# Side-chain preferences of an antibody Fv against a Stenotrophomonas DUF2188 protein

The surface covered by the binder comprised a helical face, bearing both charged and hydrophobic side chains, and the strands and loops beside it. It belonged to a DUF2188 domain-containing protein from Stenotrophomonas, against which a series of antibody Fv variants was ranked. All structures and outcomes were computed, and none rests on measurement.

Target sequence: MLIRVQNEQRHWRVLHPQKTETVSFHEGTAAFDFADALARDLHARTGQACAVRVETPDSYVDTVRYG

Starting Fv: VH: EVQLVQSGAEVKKPGESLKISCKGSGYSFTDSWIGWVRQMPGKGLEWMGIIYPGDSHTRYSPSFQGQVTISADKSITTAYLQWSSLKASDTAMYYCARRSSLSSGWKFDLWGQGTLVTVSS VL: DIVMTQTPLSSPVTLGQPASISCRSSQSLVFYDGYSFLSWLQQRPGQPPRLLIYEASNRYSGVPDRFSGSGAGTDFTLKISRVEAEDVGVYYCMQALAFSPTFGGGTKVEIK

In silico complex, binder last:
């Protein structure tokens, strides 16, 4: 499962791989910390590999992975 | 029983070090988060920081970054809050609290009984 | 940090009458499931905090049904339908959405 973190117009949104809704924060560190906590909990609950990717329009950085 | 049990009250002098504990039992210690909360005498609740005991990932409130250290020992299901050099302004009640797993909805549903720390000359 | 603003600071109430406490967050607390990750805590005199309400409106196990939470997004309310003597204490709202949770300033409920 891949959780995606994107910066758009002065806010940071976190995309869940199985939901269409987003959760947003004013700060990138808050968005990443939320995504990390979500990945940890999803991995613990499902046993599936979970990762967090921070994205720009043209590129991305893979950050953390659980499982 | 599912519970958090904290270490006993402390009376210290400024400049001394201190480490207080929060022992979790009756649940999966490594799959939940433990947070620390300060309550100064007659004041409200202040978030200090949180740890994931499974890998010791830690995040501090900006007001407490560099002021305290949060740690955990998963082999004895215990979280810690420590100061290298206490100040009189550290006089407060300190609580630990567990954040439940996402499958139960993220909530701080379990609170320790508190540890009173008194720092005076 | 998500700032939580709580009103009133003090709520003196006649026994058996309702009390209402408001909380506002500096950003939306809505999670992917549509619930708002807003909790209400009670702290009786000399006791640790205890959870009353989570996800804005869900009563925690063992909490009397005279306590109810409402609201979504950024505006939330805790109501006590009929205040009893045991309800004296300080009530805090708390966001549990961000990794670093934050508290409202507290509301003291007391019998007048």
């Amino acid at each position: 499962m891949l959780i995606r973190v994107q910066n758009e117009q002065r806010h940071w949104r976190v995309l869940h791989p199985q939901k269409t809704e987003t959760v947003s924060f004013h700060e990138g560190t808050a968005a990443f910390d939320f995504a990390d906590a979500l990945a940890r909990d999803l991995h613990a609950r499902t046993g599936q590999a979970c990762a967090v990717r921070v994205e720009t329009p043209d590129s991305y950085v893979d950050t953390v992975r659980y499982g | 029983e599912v519970q958090l049990v904290q270490s006993g009250a402390e009376v210290k002098k400024p400049g001394e070090s201190l480490k207080i504990s929060c022992k979790g039992s009756g649940y999966s210690f490594t799959d939940s988060w433990i947070g620390w909360v300060r309550q100064m005498p007659g004041k409200g609740l202040e978030w200090m920081g949180i740890i994931y005991p499974g890998d010791s990932h830690t995040r501090y409130s900006p007001s407490f970054q560099g002021q305290v250290t949060i740690s955990a020992d998963k082999s004895i299901t215990t979280a810690y809050l420590q100061w290298s050099s206490l100040k009189a302004s550290d006089t407060a009640m300190y609580y630990c609290a567990r954040r439940s797993s996402l499958s139960s909805g993220w909530k701080f549903d379990l609170w320790g009984q508190g540890t009173l720390v008194t720092v005076s000359s | 940090d998500i700032v939580m603003t709580q009103t009133p600071l003090s709520s003196p109430v006649t026994l058996g009458q309702p009390a209402s406490i408001s909380c506002r967050s500096s950003q939306s607390l809505v999670f992917y499931d549509g619930y708002s990750f807003l909790s209400w805590l009670q702290q009786r005199p000399g006791q640790p905090p205890r959870l009353l309400i989570y996800e804005a409106s869900n009563r925690y196990s063992g909490v009397p049904d005279r306590f109810s939470g409402s609201g979504a997004g950024t505006d939330f309310t805790l109501k006590i339908s009929r205040v009893e003597a045991e309800d004296v204490g300080v009530y805090y709202c708390m966001q549990a959405l961000a990794f670093s949770p934050t508290f409202g300033g507290g509301t003291k409920v007391e019998i007048k």

The prefixes H: and L: mark the binder's heavy and light chains, unprefixed residues belong to the target, and numbering is sequential along each chain. Each step was made on, and compared with, the best design so far, termed the template.

## The light-chain loops

The first step put phenylalanine in place of L:Leu97, a CDR-L3 residue that lay against Val23, Phe25 and Phe34. Predicted binding went down, and the template was kept. The new ring reached Val23 and Phe25 but not Phe34, suggesting that a branched side chain fitted this hydrophobic patch better than a larger, flat one.

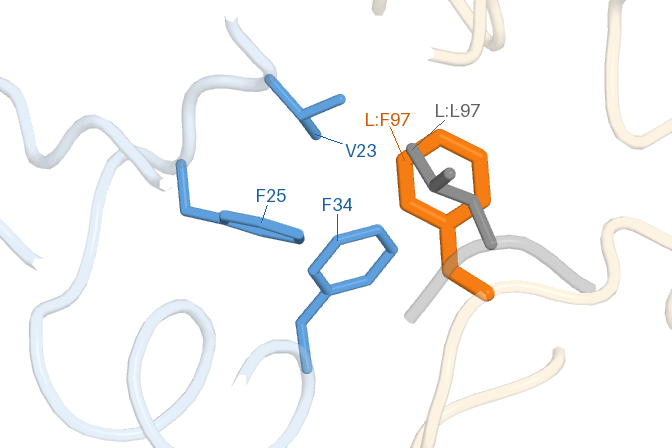
Phenylalanine (orange) in place of L:Leu97 (gray), with target residues Val23, Phe25 and Phe34 in blue. Only one of the repeated predictions is pictured each time, with dashes for its possible hydrogen bonds; the discussion ignores those that don't recur across predictions.

Aspartate was then tried in place of L:Tyr32 in CDR-L1. The tyrosine hydrogen-bonded to the Val14 backbone and contacted Val14, His16, Lys19, Glu21, Thr22, Val23, Phe34 and Leu38. With this change, computed affinity fell sharply, so tyrosine stayed. The aspartate only grazed Thr22, and L:Gln27 lost its hydrogen bond to Ser24. A short, charged group probably could not fill the space between strands and helix.

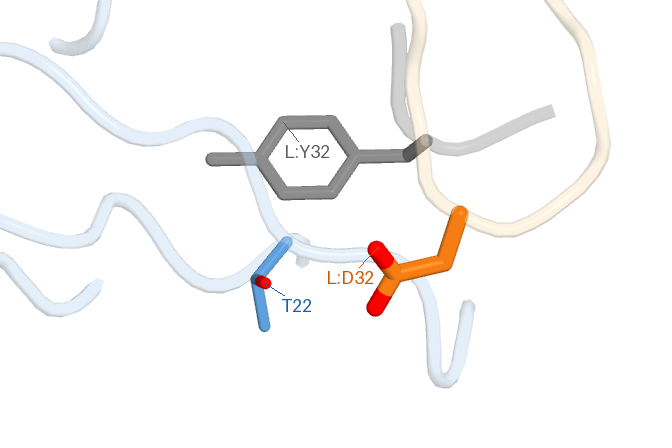
Aspartate in place of L:Tyr32 near Thr22, with the old binder laid onto the new pose.

In CDR-L3, arginine was put in place of L:Phe99, which rested on Asp33 and Ala37 of the helix. Following this change, the target was expected to be bound less well, and the template stood. The arginine formed a salt bridge with Asp33 and no longer met Ala37. Since H:Arg59 already paired with Asp33, a second positive charge may not have repaid the cost of shedding its water.

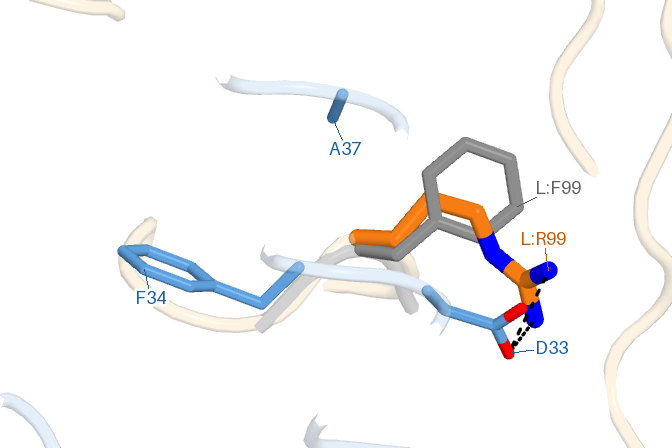
Arginine in place of L:Phe99, with Asp33, Phe34 and Ala37.

Tyrosine in place of L:Phe31 added a hydroxyl to a CDR-L1 ring that contacted Phe34. The predicted verdict was an improved binder, which became the template. The ring still met Phe34, while H:Leu102 took over the Leu38 contact from H:Trp106. The latter also lost its hydrogen bond to Asp41, and H:Trp33 left Ala37. These shifts offered no clear explanation for the gain.

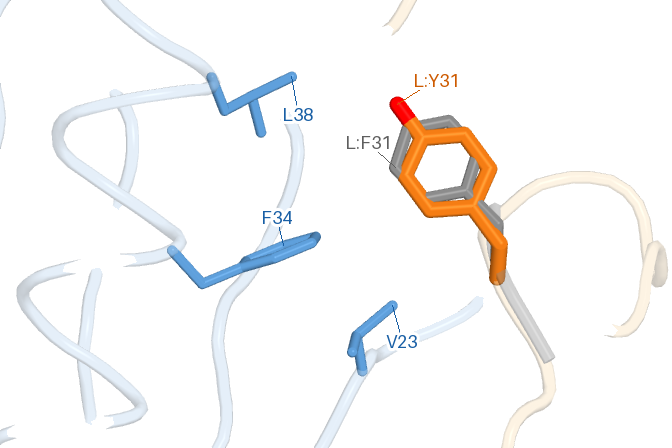
Tyrosine in place of L:Phe31, with Val23, Phe34 and Leu38.

## The heavy chain along the helix

The next step put tyrosine in place of H:Asp31, a CDR-H1 residue without a stable target contact. Modelled engagement of the target was reduced, and the variant was set aside. The tyrosine reached Ala44, and the heavy-chain contacts that had shifted in the preceding step reverted. Touching Ala44 was evidently not enough to help in this setting.

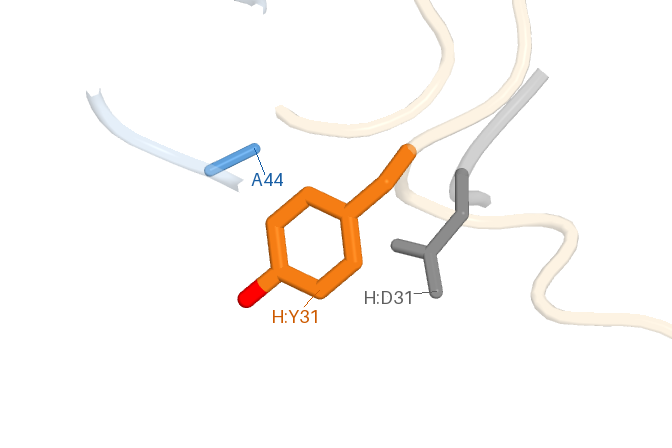
Tyrosine in place of H:Asp31, with Ala44.

Alanine in place of H:Leu102 shortened a CDR-H3 residue that leaned on Leu38 and Asp41 and hydrogen-bonded to Asp41 through its own backbone. The prediction read as a loss of affinity, and leucine was retained. Alanine scarcely reached Asp41. The larger side chain probably covered the helix in a way that new contacts from H:Asp31 and H:Trp33 could not replace.

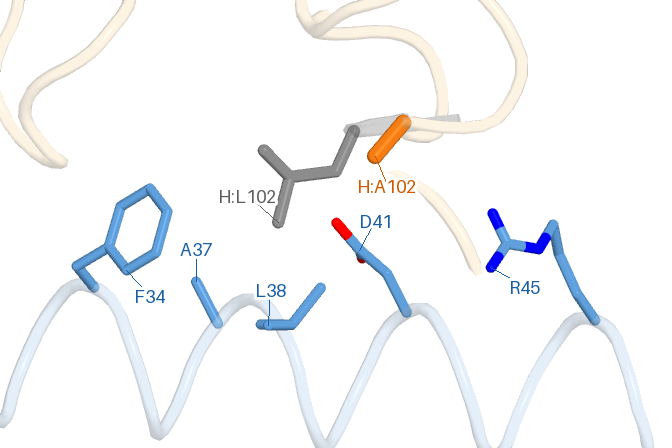
Alanine in place of H:Leu102, with Phe34, Ala37, Leu38, Asp41 and Arg45.

## Polar and aromatic contacts on strands and helix

Asparagine was put in place of L:Gln27, which hydrogen-bonded from CDR-L1 to the Ser24 backbone. Predicted binding was down against the template, which remained unchanged. Asparagine made the same bond, so the contacts did not account for the result, although its shorter reach may have imposed a poorer geometry.

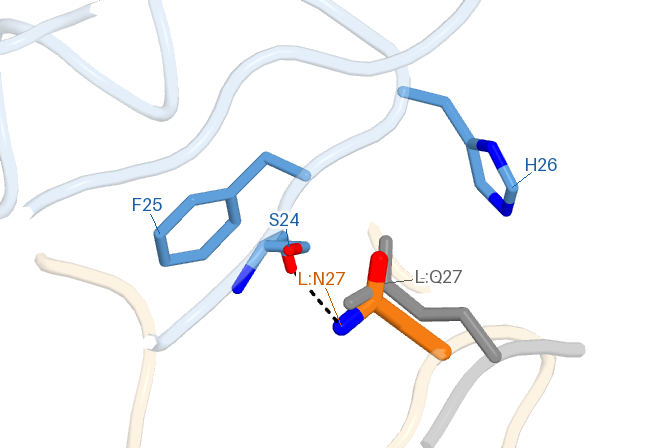
Asparagine in place of L:Gln27, with Ser24, Phe25 and His26.

In CDR-H2, the binder was modified with tyrosine in place of H:Arg59, the salt-bridge partner of Asp33. Its computed affinity fell steeply, and arginine was kept. The variant could not be placed reliably on the target, leaving its contacts unknown. Loss of the charge pair was a plausible cause.

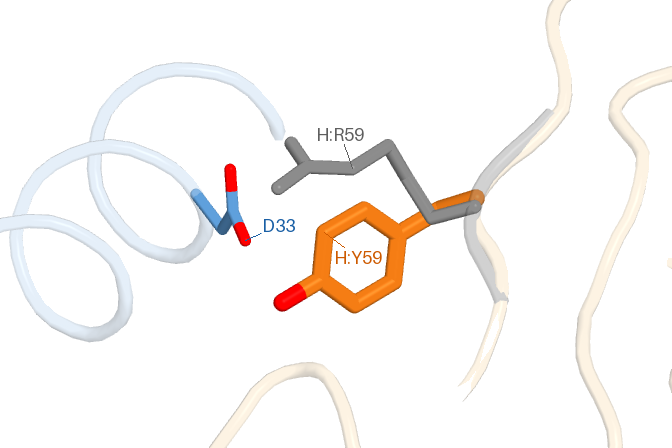
Tyrosine in place of H:Arg59 near Asp33, with the variant laid onto the earlier design's pose.

Tryptophan in place of L:Tyr32 enlarged the ring that spanned strands and helix and bonded to the Val14 backbone. After this change, the target was predicted to be bound far less well, and the template stood. Tryptophan preserved much of the packing but lost the Val14 bond and the Thr22 contact, while L:Tyr31 parted from Phe34. Taken with the aspartate variant, this suggested that the site needed both tyrosine's shape and its hydroxyl.

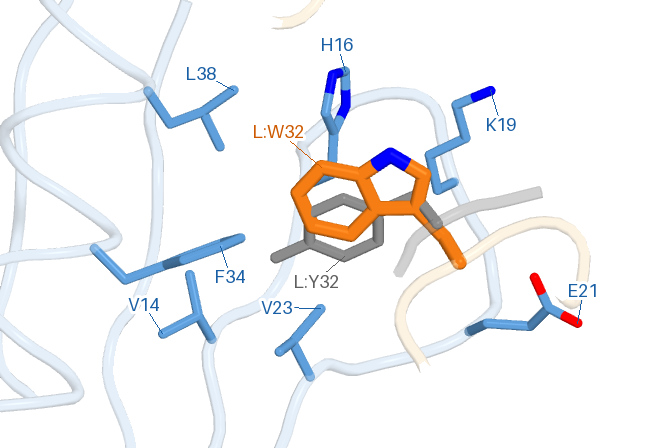
Tryptophan in place of L:Tyr32, with Val14, His16, Lys19, Glu21, Val23, Phe34 and Leu38.

Histidine was next put in place of H:Trp106, a CDR-H3 residue lying on Phe34 and Ala37. The computed verdict was an impaired binder, which was not carried forward. Histidine lost both contacts and merely brushed Asp41. Its smaller, more polar ring was probably unable to cover this nonpolar part of the helix.

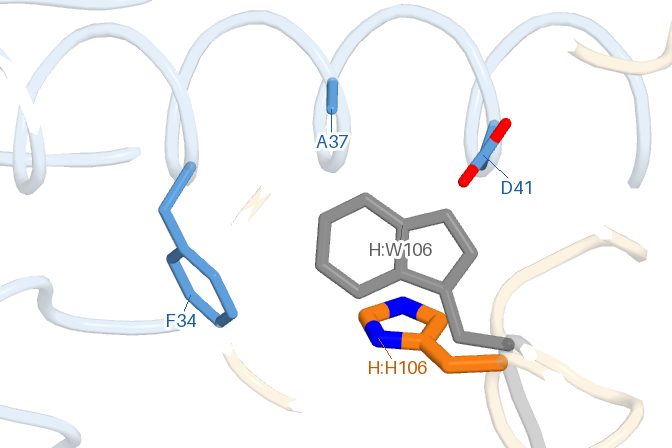
Histidine in place of H:Trp106, with Phe34, Ala37 and Asp41.

## Around the rim of the interface

Threonine in place of L:Ser36 added a methyl group at a CDR-L1 position with no persistent target contact. Modelled engagement improved, and this variant became the template. Threonine made no lasting contact either, so the interface did not explain the gain. The branched side chain may have steadied the loop carrying L:Tyr31 and L:Tyr32.

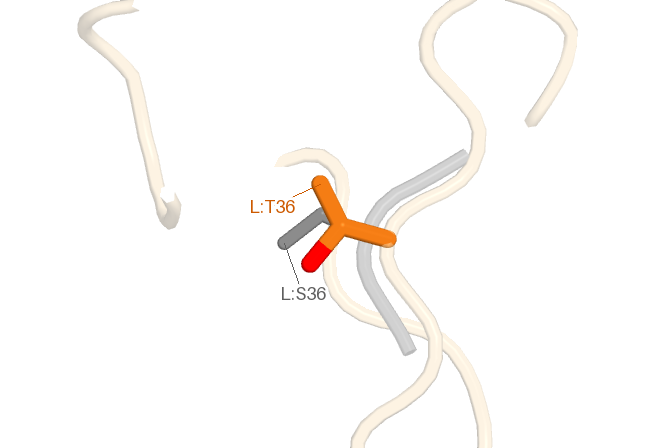
Threonine in place of L:Ser36, with no target residue close enough to be drawn.

Tyrosine was then tried in place of L:Gln27, which in this template bonded to the Ser24 backbone and touched Phe25. The prediction pointed to a large loss of affinity, and glutamine stayed. Yet the tyrosine bonded to the backbones of Ser24 and Phe25 and lay against both residues and His26. Elsewhere, H:Trp106 gained contacts, but H:His57 lost hydrogen bonds to Asp36 and Arg40, and L:Tyr32 left Leu38. Accommodating the ring may have shifted the whole Fv unfavorably.

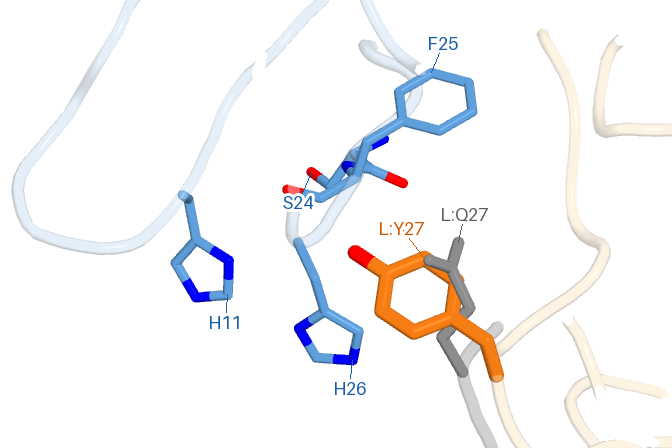
Tyrosine in place of L:Gln27, with His11, Ser24, Phe25 and His26.

Lysine in place of L:Gly34 introduced a long side chain where CDR-L1 just skimmed Glu21. Predicted binding went far down, and the template was kept. Despite its complementary charge, lysine found no stable partner on the target. L:Gln27 lost Ser24 and Phe25, and L:Tyr32 lost Phe34, although some contacts formed elsewhere. Glycine may have permitted a loop conformation that lysine could not readily adopt.

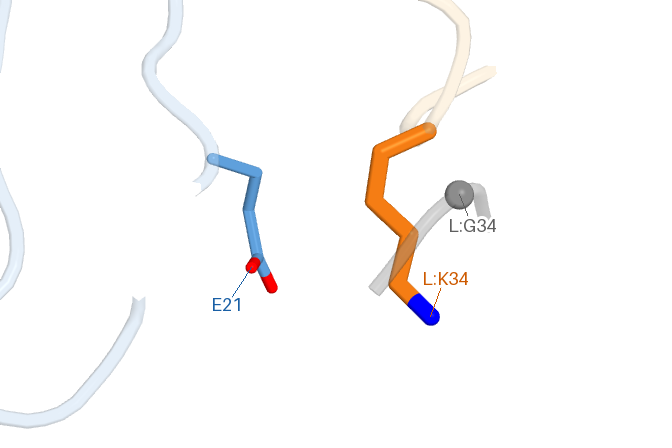
Lysine in place of L:Gly34, with Glu21.

## The two ends of the helical face

CDR-H3 was modified with phenylalanine in place of H:Ser103, which made only glancing contact with Asp41 and Arg45. Computed affinity dropped greatly, so serine was retained. The ring settled on Leu42 and Arg45, and H:Trp106 gained Leu38 and a bond to Asp41, while L:Tyr32 lost Leu38. Bulk at the edge may again have disturbed the central packing.

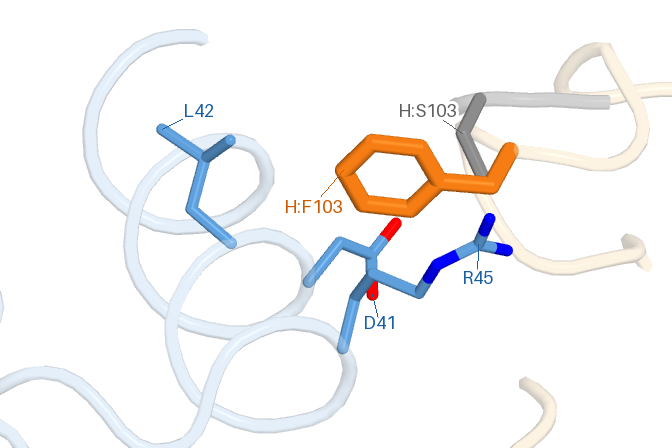
Phenylalanine in place of H:Ser103, with Asp41, Leu42 and Arg45.

Two changes were then made together: tyrosine in place of H:Asp31, which had no stable contact, and leucine in place of L:Phe99, which rested on Asp33 and Ala37. Following these changes, the target was expected to be bound better, and the variant became the template. The tyrosine met Ala44, and the leucine kept only Asp33. H:Trp33 regained Ala37 and L:Gln27 engaged His26, whereas H:His57 lost its hydrogen bonds. Neither change could be credited separately, since the tyrosine alone had ranked worse on an earlier template and the leucine was never tried alone.

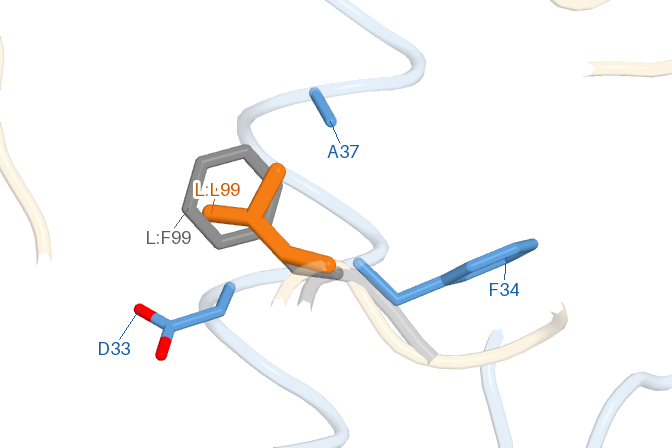
Leucine in place of L:Phe99, with Asp33, Phe34 and Ala37.

## The interface as a whole

The best design carried L:Tyr31, L:Thr36, L:Leu99 and H:Tyr31. It ranked far above the starting Fv, and its interface was predicted with confidence.

Final Fv: VH: EVQLVQSGAEVKKPGESLKISCKGSGYSFTYSWIGWVRQMPGKGLEWMGIIYPGDSHTRYSPSFQGQVTISADKSITTAYLQWSSLKASDTAMYYCARRSSLSSGWKFDLWGQGTLVTVSS VL: DIVMTQTPLSSPVTLGQPASISCRSSQSLVYYDGYTFLSWLQQRPGQPPRLLIYEASNRYSGVPDRFSGSGAGTDFTLKISRVEAEDVGVYYCMQALALSPTFGGGTKVEIK

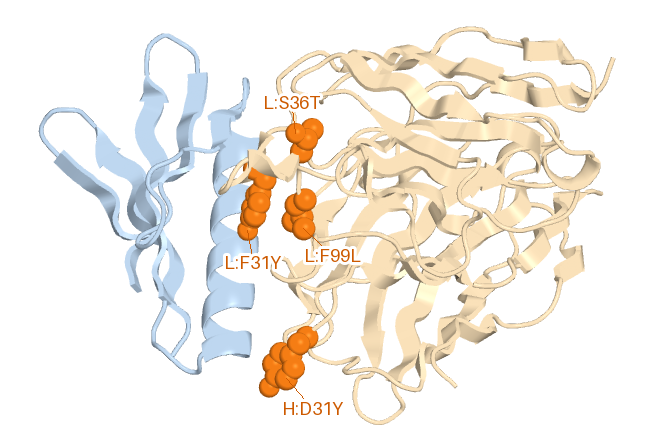
The final complex, with the target pale blue, the binder pale orange and side chains that differ from the start as orange spheres.

The predictions favored a binder that held strands and helix together. On the light chain, this meant L:Tyr32 for broad packing and its bond to the Val14 backbone, aliphatic L:Leu97 on Val23 and Phe25, L:Tyr31 on Phe34, and the long amide of L:Gln27 beside Ser24. Along the helix, they favored positively charged H:Arg59 opposite Asp33 and the large hydrophobic side chains of H:Leu102 and H:Trp106. H:Trp33, H:Asp55 and H:His57 surrounded Arg40 but were not varied. Threonine was preferred to serine at L:36, and H:Tyr31 and L:Leu99 were supported only as a pair.

The predictions disfavored shrinking the hydrophobic side chains at H:102 and H:106, placing aspartate or tryptophan at L:32, and adding a second arginine against Asp33. They also argued against bulk in place of L:Gln27, L:Gly34 or H:Ser103, even where a larger side chain touched more of the target.